# Fitting a minibinder to a DUF1801 domain

The surface covered by this binder is mostly β-strand and loop, with exposed aromatic side chains in the middle and several lysines around the rim. It belongs to a DUF1801 domain-containing protein from Mucilaginibacter. The binder, 87 residues long, meets it with its first helix, a long loop and its second helix.

Target sequence: LSKPEPYQSCLLALRDIILRANPDICHVRKYQVPFFTYKDKKLGYLWLNGKKLMLGFCVDKKLQMEINPDVKPKDKYESIQIDPNADLPVEFILQKLQHYIGLIKKVQ

Starting binder: DEEDDDDDAELAVFFLKMLVQALRKRRAKKKGKKDEDDYFLFFFDSDDDIIEMLREMLNELKDNEAYGGYRELVKEVIEEVEKEKKQ

Predicted starting complex, target first:
Amino acid sequence: LSKPEPYQSCLLALRDIILRANPDICHVRKYQVPFFTYKDKKLGYLWLNGKKLMLGFCVDKKLQMEINPDVKPKDKYESIQIDPNADLPVEFILQKLQHYIGLIKKVQ
Amino acid sequence: DEEDDDDDAELAVFFLKMLVQALRKRRAKKKGKKDEDDYFLFFFDSDDDIIEMLREMLNELKDNEAYGGYRELVKEVIEEVEKEKKQ
Repeated sequence: LSKPEPYQSCLLALRDIILRANPDICHVRKYQVPFFTYKDKKLGYLWLNGKKLMLGFCVDKKLQMEINPDVKPKDKYESIQIDPNADLPVEFILQKLQHYIGLIKKVQ
Repeated sequence: DEEDDDDDAELAVFFLKMLVQALRKRRAKKKGKKDEDDYFLFFFDSDDDIIEMLREMLNELKDNEAYGGYRELVKEVIEEVEKEKKQ
């Protein structure tokens, strides 16, 4: 089913932002939602929680402990809510992507 | 490899909880109760897509004591969705 507007347009814009952030990001379909990998490692996903549009990040506790052993890992998931009726927080999204890509790179 | 399987299983549990919540809201709406729409189901073109997601989850949930309850829940939800399709 098509998502109601403005969600469909916002999801497409977010997909473009994420894919353009790094050439090694791949889009896959997992659990019927847009899912993203960086060099075959789970990176994040787009989903809808009720009426809330969410950009979630896969938080690999093992990876975080290898990089920052003094920092206690929290949850497996971090989510930010995106307002589909407002300007997209592109710089914040890119900052989060760079953060999680950076974690993956440090273990590689 | 076992640690990667745990990550996949935990992600499956997360999305299973979201799907179950969305399906419960759908059932409540069909019974005429006031409930907010849950847009998660808009990612699915049909109930066949819901069943496909549930079968993917079943493959990723470990067949052990820690995930046995979740595996049984997935099987129950598949049966419920298939029953609703025939109505």

All structures and binding effects here are computational estimates that experiments would still have to confirm. Each round makes substitutions in the working design, the best binder so far, and is compared with it.

## The first helix and its neighbours

The first round, A12Q+D49T, is predicted to diminish binding sharply. Originally, A12 in the first helix just grazes target Y31, and D49 in the second helix lies at the edge of target R29 and Q32. The variant cannot be placed reliably on the target. Such faint contacts do not explain the loss, though glutamine may need more room than alanine leaves.

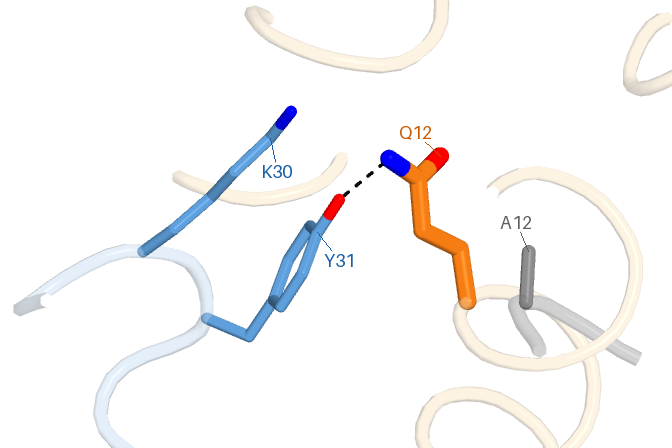
A12Q near target K30 and Y31, with the old side chain in gray, the new one in orange and target residues in blue. Dashes in these pictures mark polar contacts in a single prediction; the text counts only contacts that most of the models share.

F14L+Q21R is predicted to be neutral. Binder F14 rests against target Y45, W47 and Y77, whereas the smaller leucine reaches only Y77. Farther along the helix, arginine turns a marginal contact with target N49 into a hydrogen bond. Loss and gain may offset each other, and the working design is unchanged.

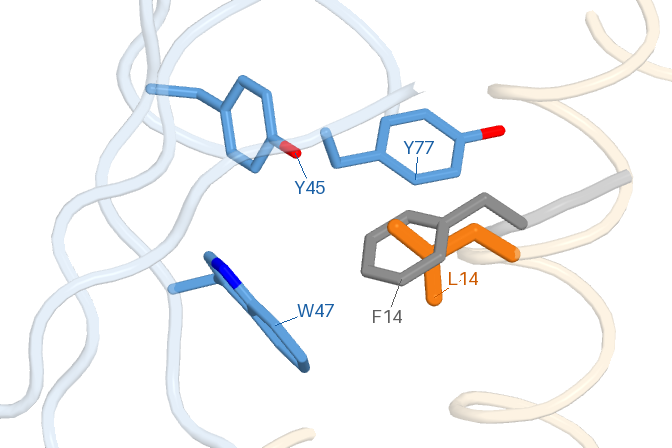
F14L with target Y45, W47 and Y77.

D7E+A12Y ranks far worse. Binder D7 had formed a salt bridge with target K76 while sitting near the like-charged target D60, and the variant has no trustworthy bound arrangement. Since glutamate keeps the charge, suspicion falls on the bulky tyrosine at position 12, although the pair cannot be separated.

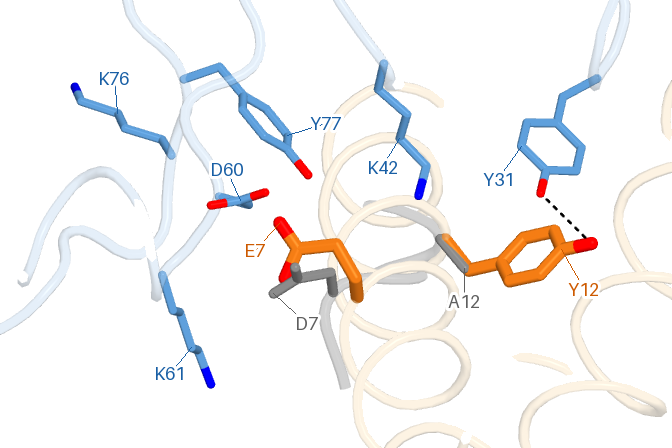
D7E+A12Y among target Y31, K42, D60, K61, K76 and Y77.

## The loop and the flanking helices

With D38E+F42L, the design ranks about the same. In the binder's loop, E38 hydrogen-bonds to the backbone of target G50, which D38 simply leaned against. Leucine at 42 keeps phenylalanine's contact with target P4 but gives up K3. Neither change is kept.

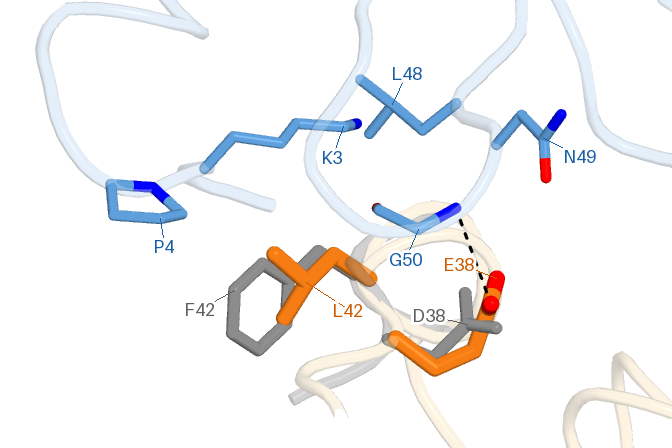
F42L and D38E beside target K3, P4, L48, N49 and G50.

E56Y+E60W is predicted to be harmless. Both glutamates, on the second helix, form salt bridges with target K30 and hydrogen bonds with Y31. Their aromatic replacements make no lasting contact, while binder D7 picks up target K42 and K61. Those attractive glutamate contacts seem dispensable here, perhaps because the binder compensates elsewhere, but the round offers no gain to keep.

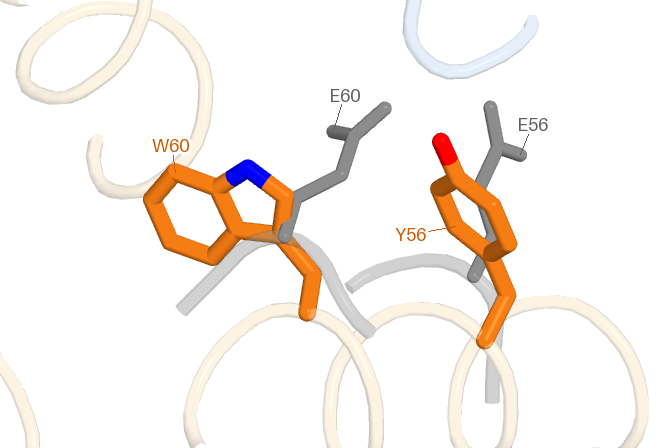
E56Y+E60W, with the old binder laid onto the new pose and no target residue close enough to draw.

E10I+F44N underperforms badly in silico. Binder E10 had lain against target K76 and made a backbone hydrogen bond with Y77, and loop residue F44 had covered target Q32. No dependable pose remains. Removing an acid beside a lysine or stripping a ring from the loop could each be responsible.

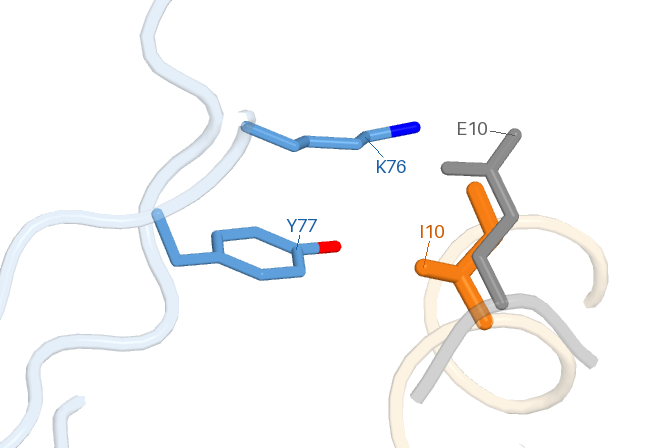
E10I next to target K76 and Y77.

A12N+F40Y is predicted to be strongly deleterious. Binder F40 only brushes target V33, L48 and G50, and the variant's placement is too uncertain to read new contacts from. Every enlargement of A12 has now accompanied a large drop. That suggests a need for a small residue facing target Y31, though each came with another substitution.

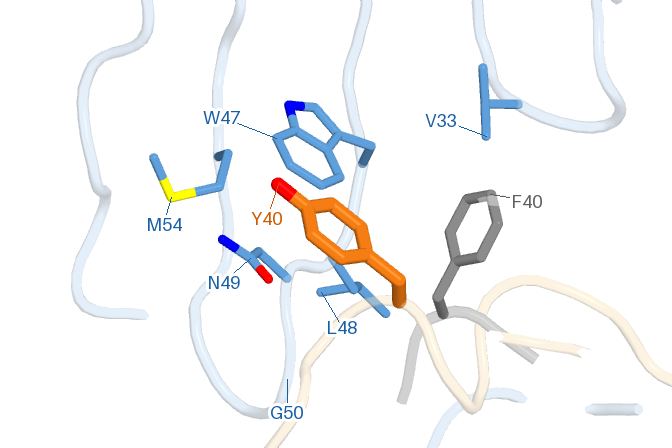
F40Y, laid onto the earlier design's pose, near target V33, W47, L48, N49 and G50.

F42W+E60M leaves predicted binding essentially unchanged. Tryptophan retains target K3 and P4 and extends to L48. Methionine still lies against target Y31, but cannot make the glutamate's hydrogen bond or its salt bridge to K30. The added nonpolar contact may balance the polar losses, and the starting binder remains the working design.

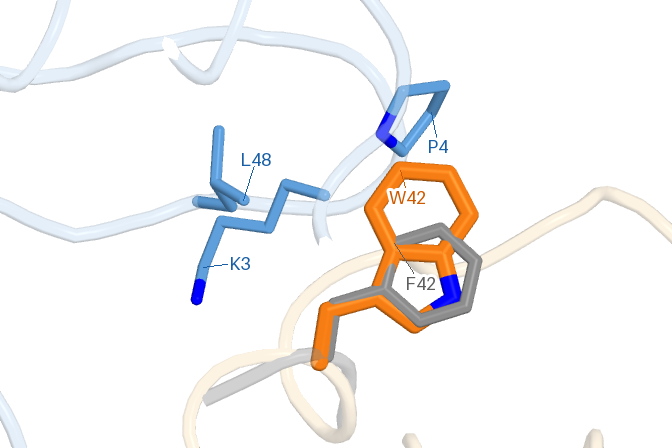
F42W against target K3, P4 and L48.

## The first helix along the charged rim and aromatic centre

D8P+D45A is predicted to be very harmful. It removes binder D8's salt bridge with target K42 and binder D45's hydrogen bond to the backbone of target L1, and no credible complex emerges. Proline lacks the backbone NH that helices rely on, so it may also distort the first helix.

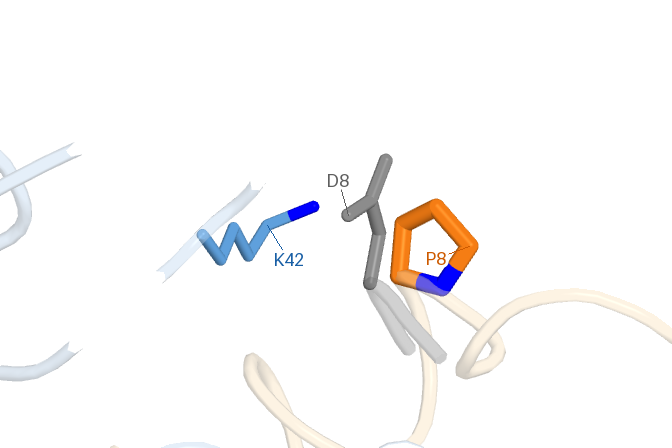
D8P, laid onto the earlier design's pose, with target K42.

E3D+E10D ranks level with the working design and is not adopted. Both acids become shorter. D3 loses the salt bridge that E3 made with target K62, while D10 trades target K76 and Y77 for a salt bridge with K61. Having several flexible lysines nearby may let acids change partners at little cost.

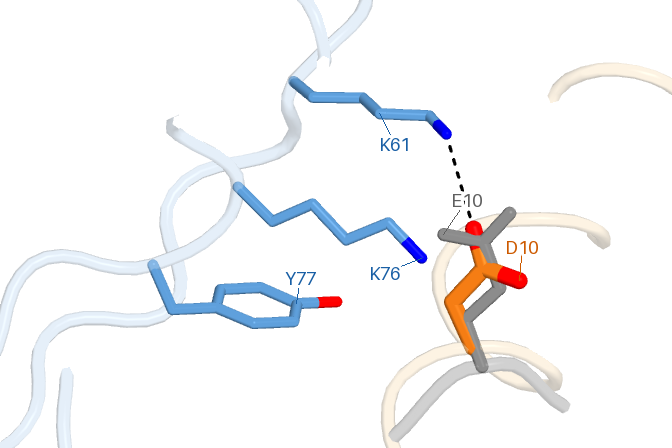
E10D with target K61, K76 and Y77.

The predicted effect of F14Y+D38S is neutral. Tyrosine stays against target Y45 and Y77 and hydrogen-bonds to Y45, but lets go of W47. In the loop, serine loses the contact with target G50 and only skims K51. The extra hydrogen bond brings no net benefit in this pairing.

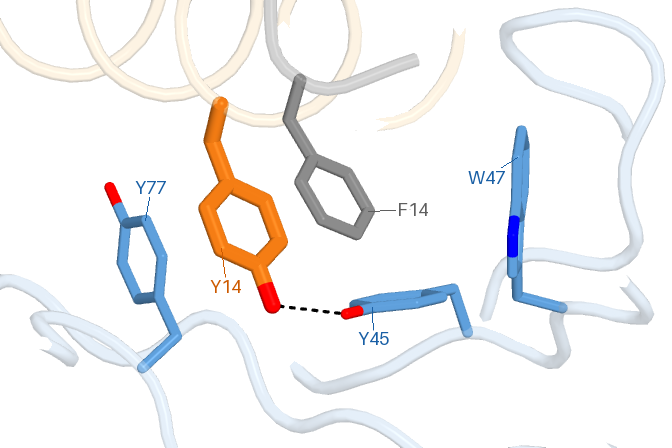
F14Y beside target Y45, W47 and Y77.

F15M+F40I likewise performs on a par with the working design in silico. Methionine preserves F15's contacts with target Y31, Y45 and W47, missing only V33, so a flexible hydrophobic chain can apparently stand in for the ring. Isoleucine at 40 remains peripheral, just reaching target G50. Neither is carried forward.

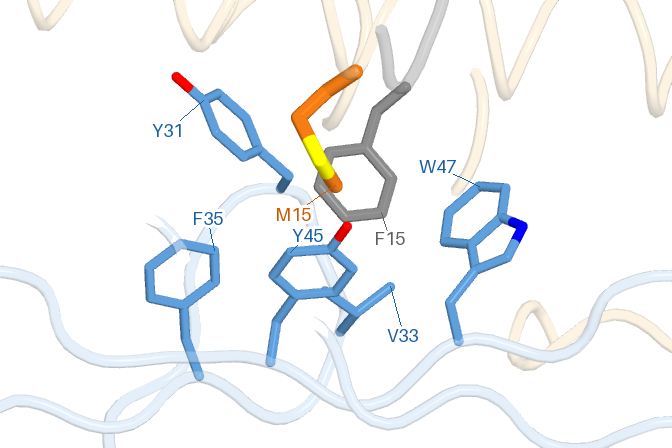
F15M among target Y31, V33, F35, Y45 and W47.

## The loop around target G50, and the helices alongside

M18K+Y39G is predicted to boost binding and becomes the working design. Lysine lies against target W47 as methionine did, a role its long hydrocarbon stem suits. Glycine gives up tyrosine's contacts with target P4, Y7, L48 and K51 but keeps the main-chain hydrogen bond to G50.

Next door, binder F40 now meets target W47 and forms a main-chain hydrogen bond with L48. Glycine's flexibility may let the loop settle closer to the strand, although the lysine could share the credit.

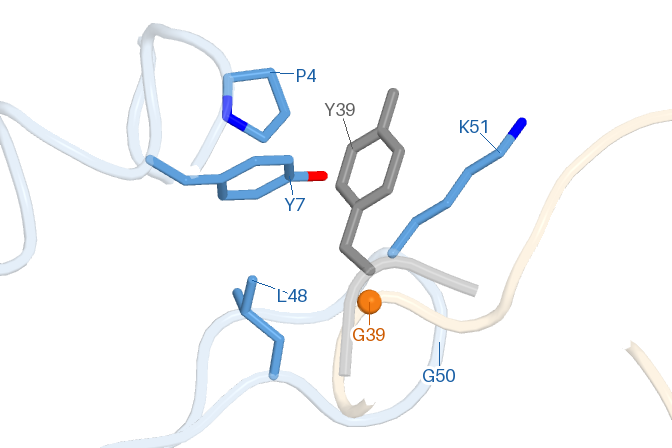
Y39G near target P4, Y7, L48, G50 and K51.

K25R+M53A outperforms that design in silico, and both substitutions are kept. Arginine, like the lysine before it, is scarcely in contact with target G50. Alanine still touches target Y31 despite its size, and binder E56 gains contact with target K30. A smaller side chain might let the second helix sit more snugly, but these modest shifts do not clearly explain the gain.

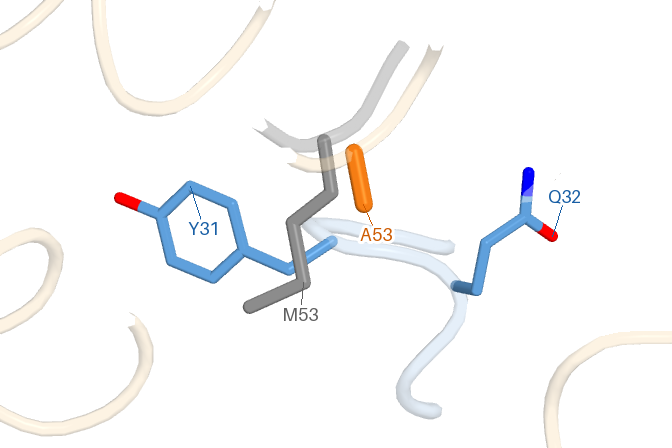
M53A facing target Y31 and Q32.

F40D+F42Y is predicted to be beneficial and joins the working design. Aspartate gives up F40's contacts with target V33, W47 and L48, and instead hydrogen-bonds to the backbone of G50. Tyrosine keeps target K3 and P4, adds a backbone hydrogen bond with K3, and spreads onto target Y7, L11 and L48.

That broader fit is a plausible source of the gain. However, leucine and tryptophan at 42 were part of neutral rounds on the earlier loop, so the effect may depend on tyrosine itself, on D40 or on the changes already kept.

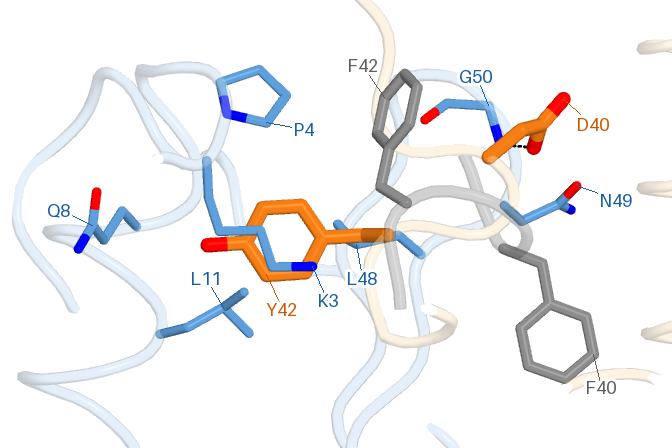
F42Y and F40D with target K3, P4, Q8, L11, L48, N49 and G50.

Q21R+D38P ranks worse and is dropped. This time R21 finds no stable partner, where glutamine had grazed target N49. Proline moves position 38 from target G50 and K51 to Y7 and L48, and binder D4 loses its salt bridge with target K62. Since Q21R appeared in a neutral round and glutamate and serine were tolerated at 38, proline's rigidity is a reasonable, unproven suspect.

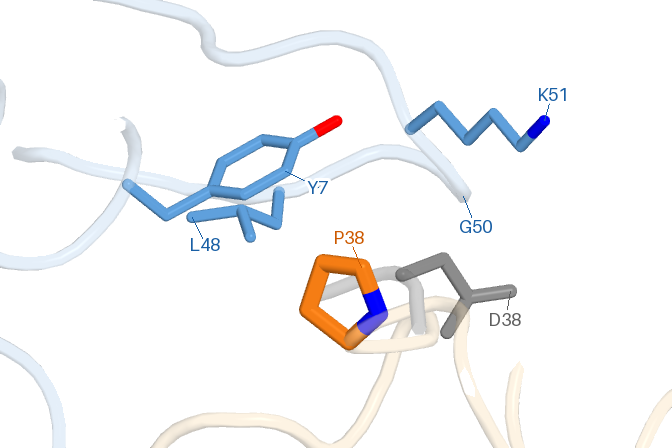
D38P near target Y7, L48, G50 and K51.

## The whole interface

The best design carries M18K+K25R+Y39G+F40D+F42Y+M53A. It ranks far better than the start, and its interface is predicted with confidence.

Final binder: DEEDDDDDAELAVFFLKKLVQALRRRRAKKKGKKDEDDGDLYFFDSDDDIIEALREMLNELKDNEAYGGYRELVKEVIEEVEKEKKQ

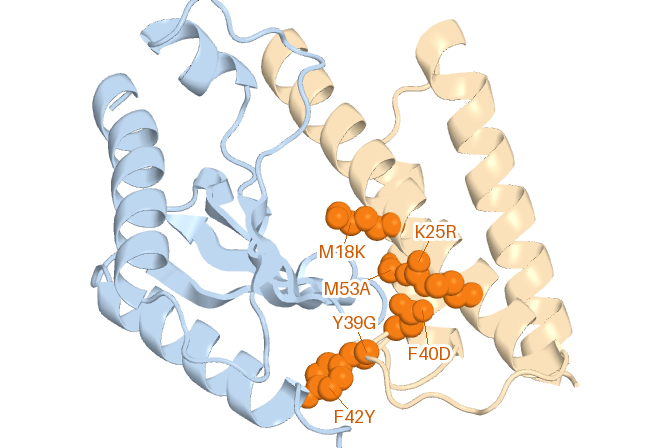
The final complex, with the target in pale blue, the binder in pale orange and side chains that differ from the start as orange spheres.

The predictions favor a hydrophobic core of binder L11, F14, F15, F43 and F44 over the target's central patch, including F35, Y45, W47 and Y77. Positions 14 and 15 accept some variation, and the long stem of K18 covers target Y45 and W47.

In the loop, they favor glycine at 39 and aspartate at 40, both hydrogen-bonded to the backbone of target G50, with tyrosine at 42 reaching across target K3, P4, Y7, L11 and L48. Binder R25 ends up hydrogen-bonded to target N49, and a small alanine suits position 53 against target Y31 and Q32. Acids complement the basic rim, with binder D4, D8, D45 and D49 pairing with target K62, K42, K3 and R29, respectively. Binder E56 and E60 face target K30 but appear replaceable.

The models argue against enlarging A12, placing proline at 8 or 38, or giving up E10 and F44 together, with the caveat that each warning comes from paired substitutions.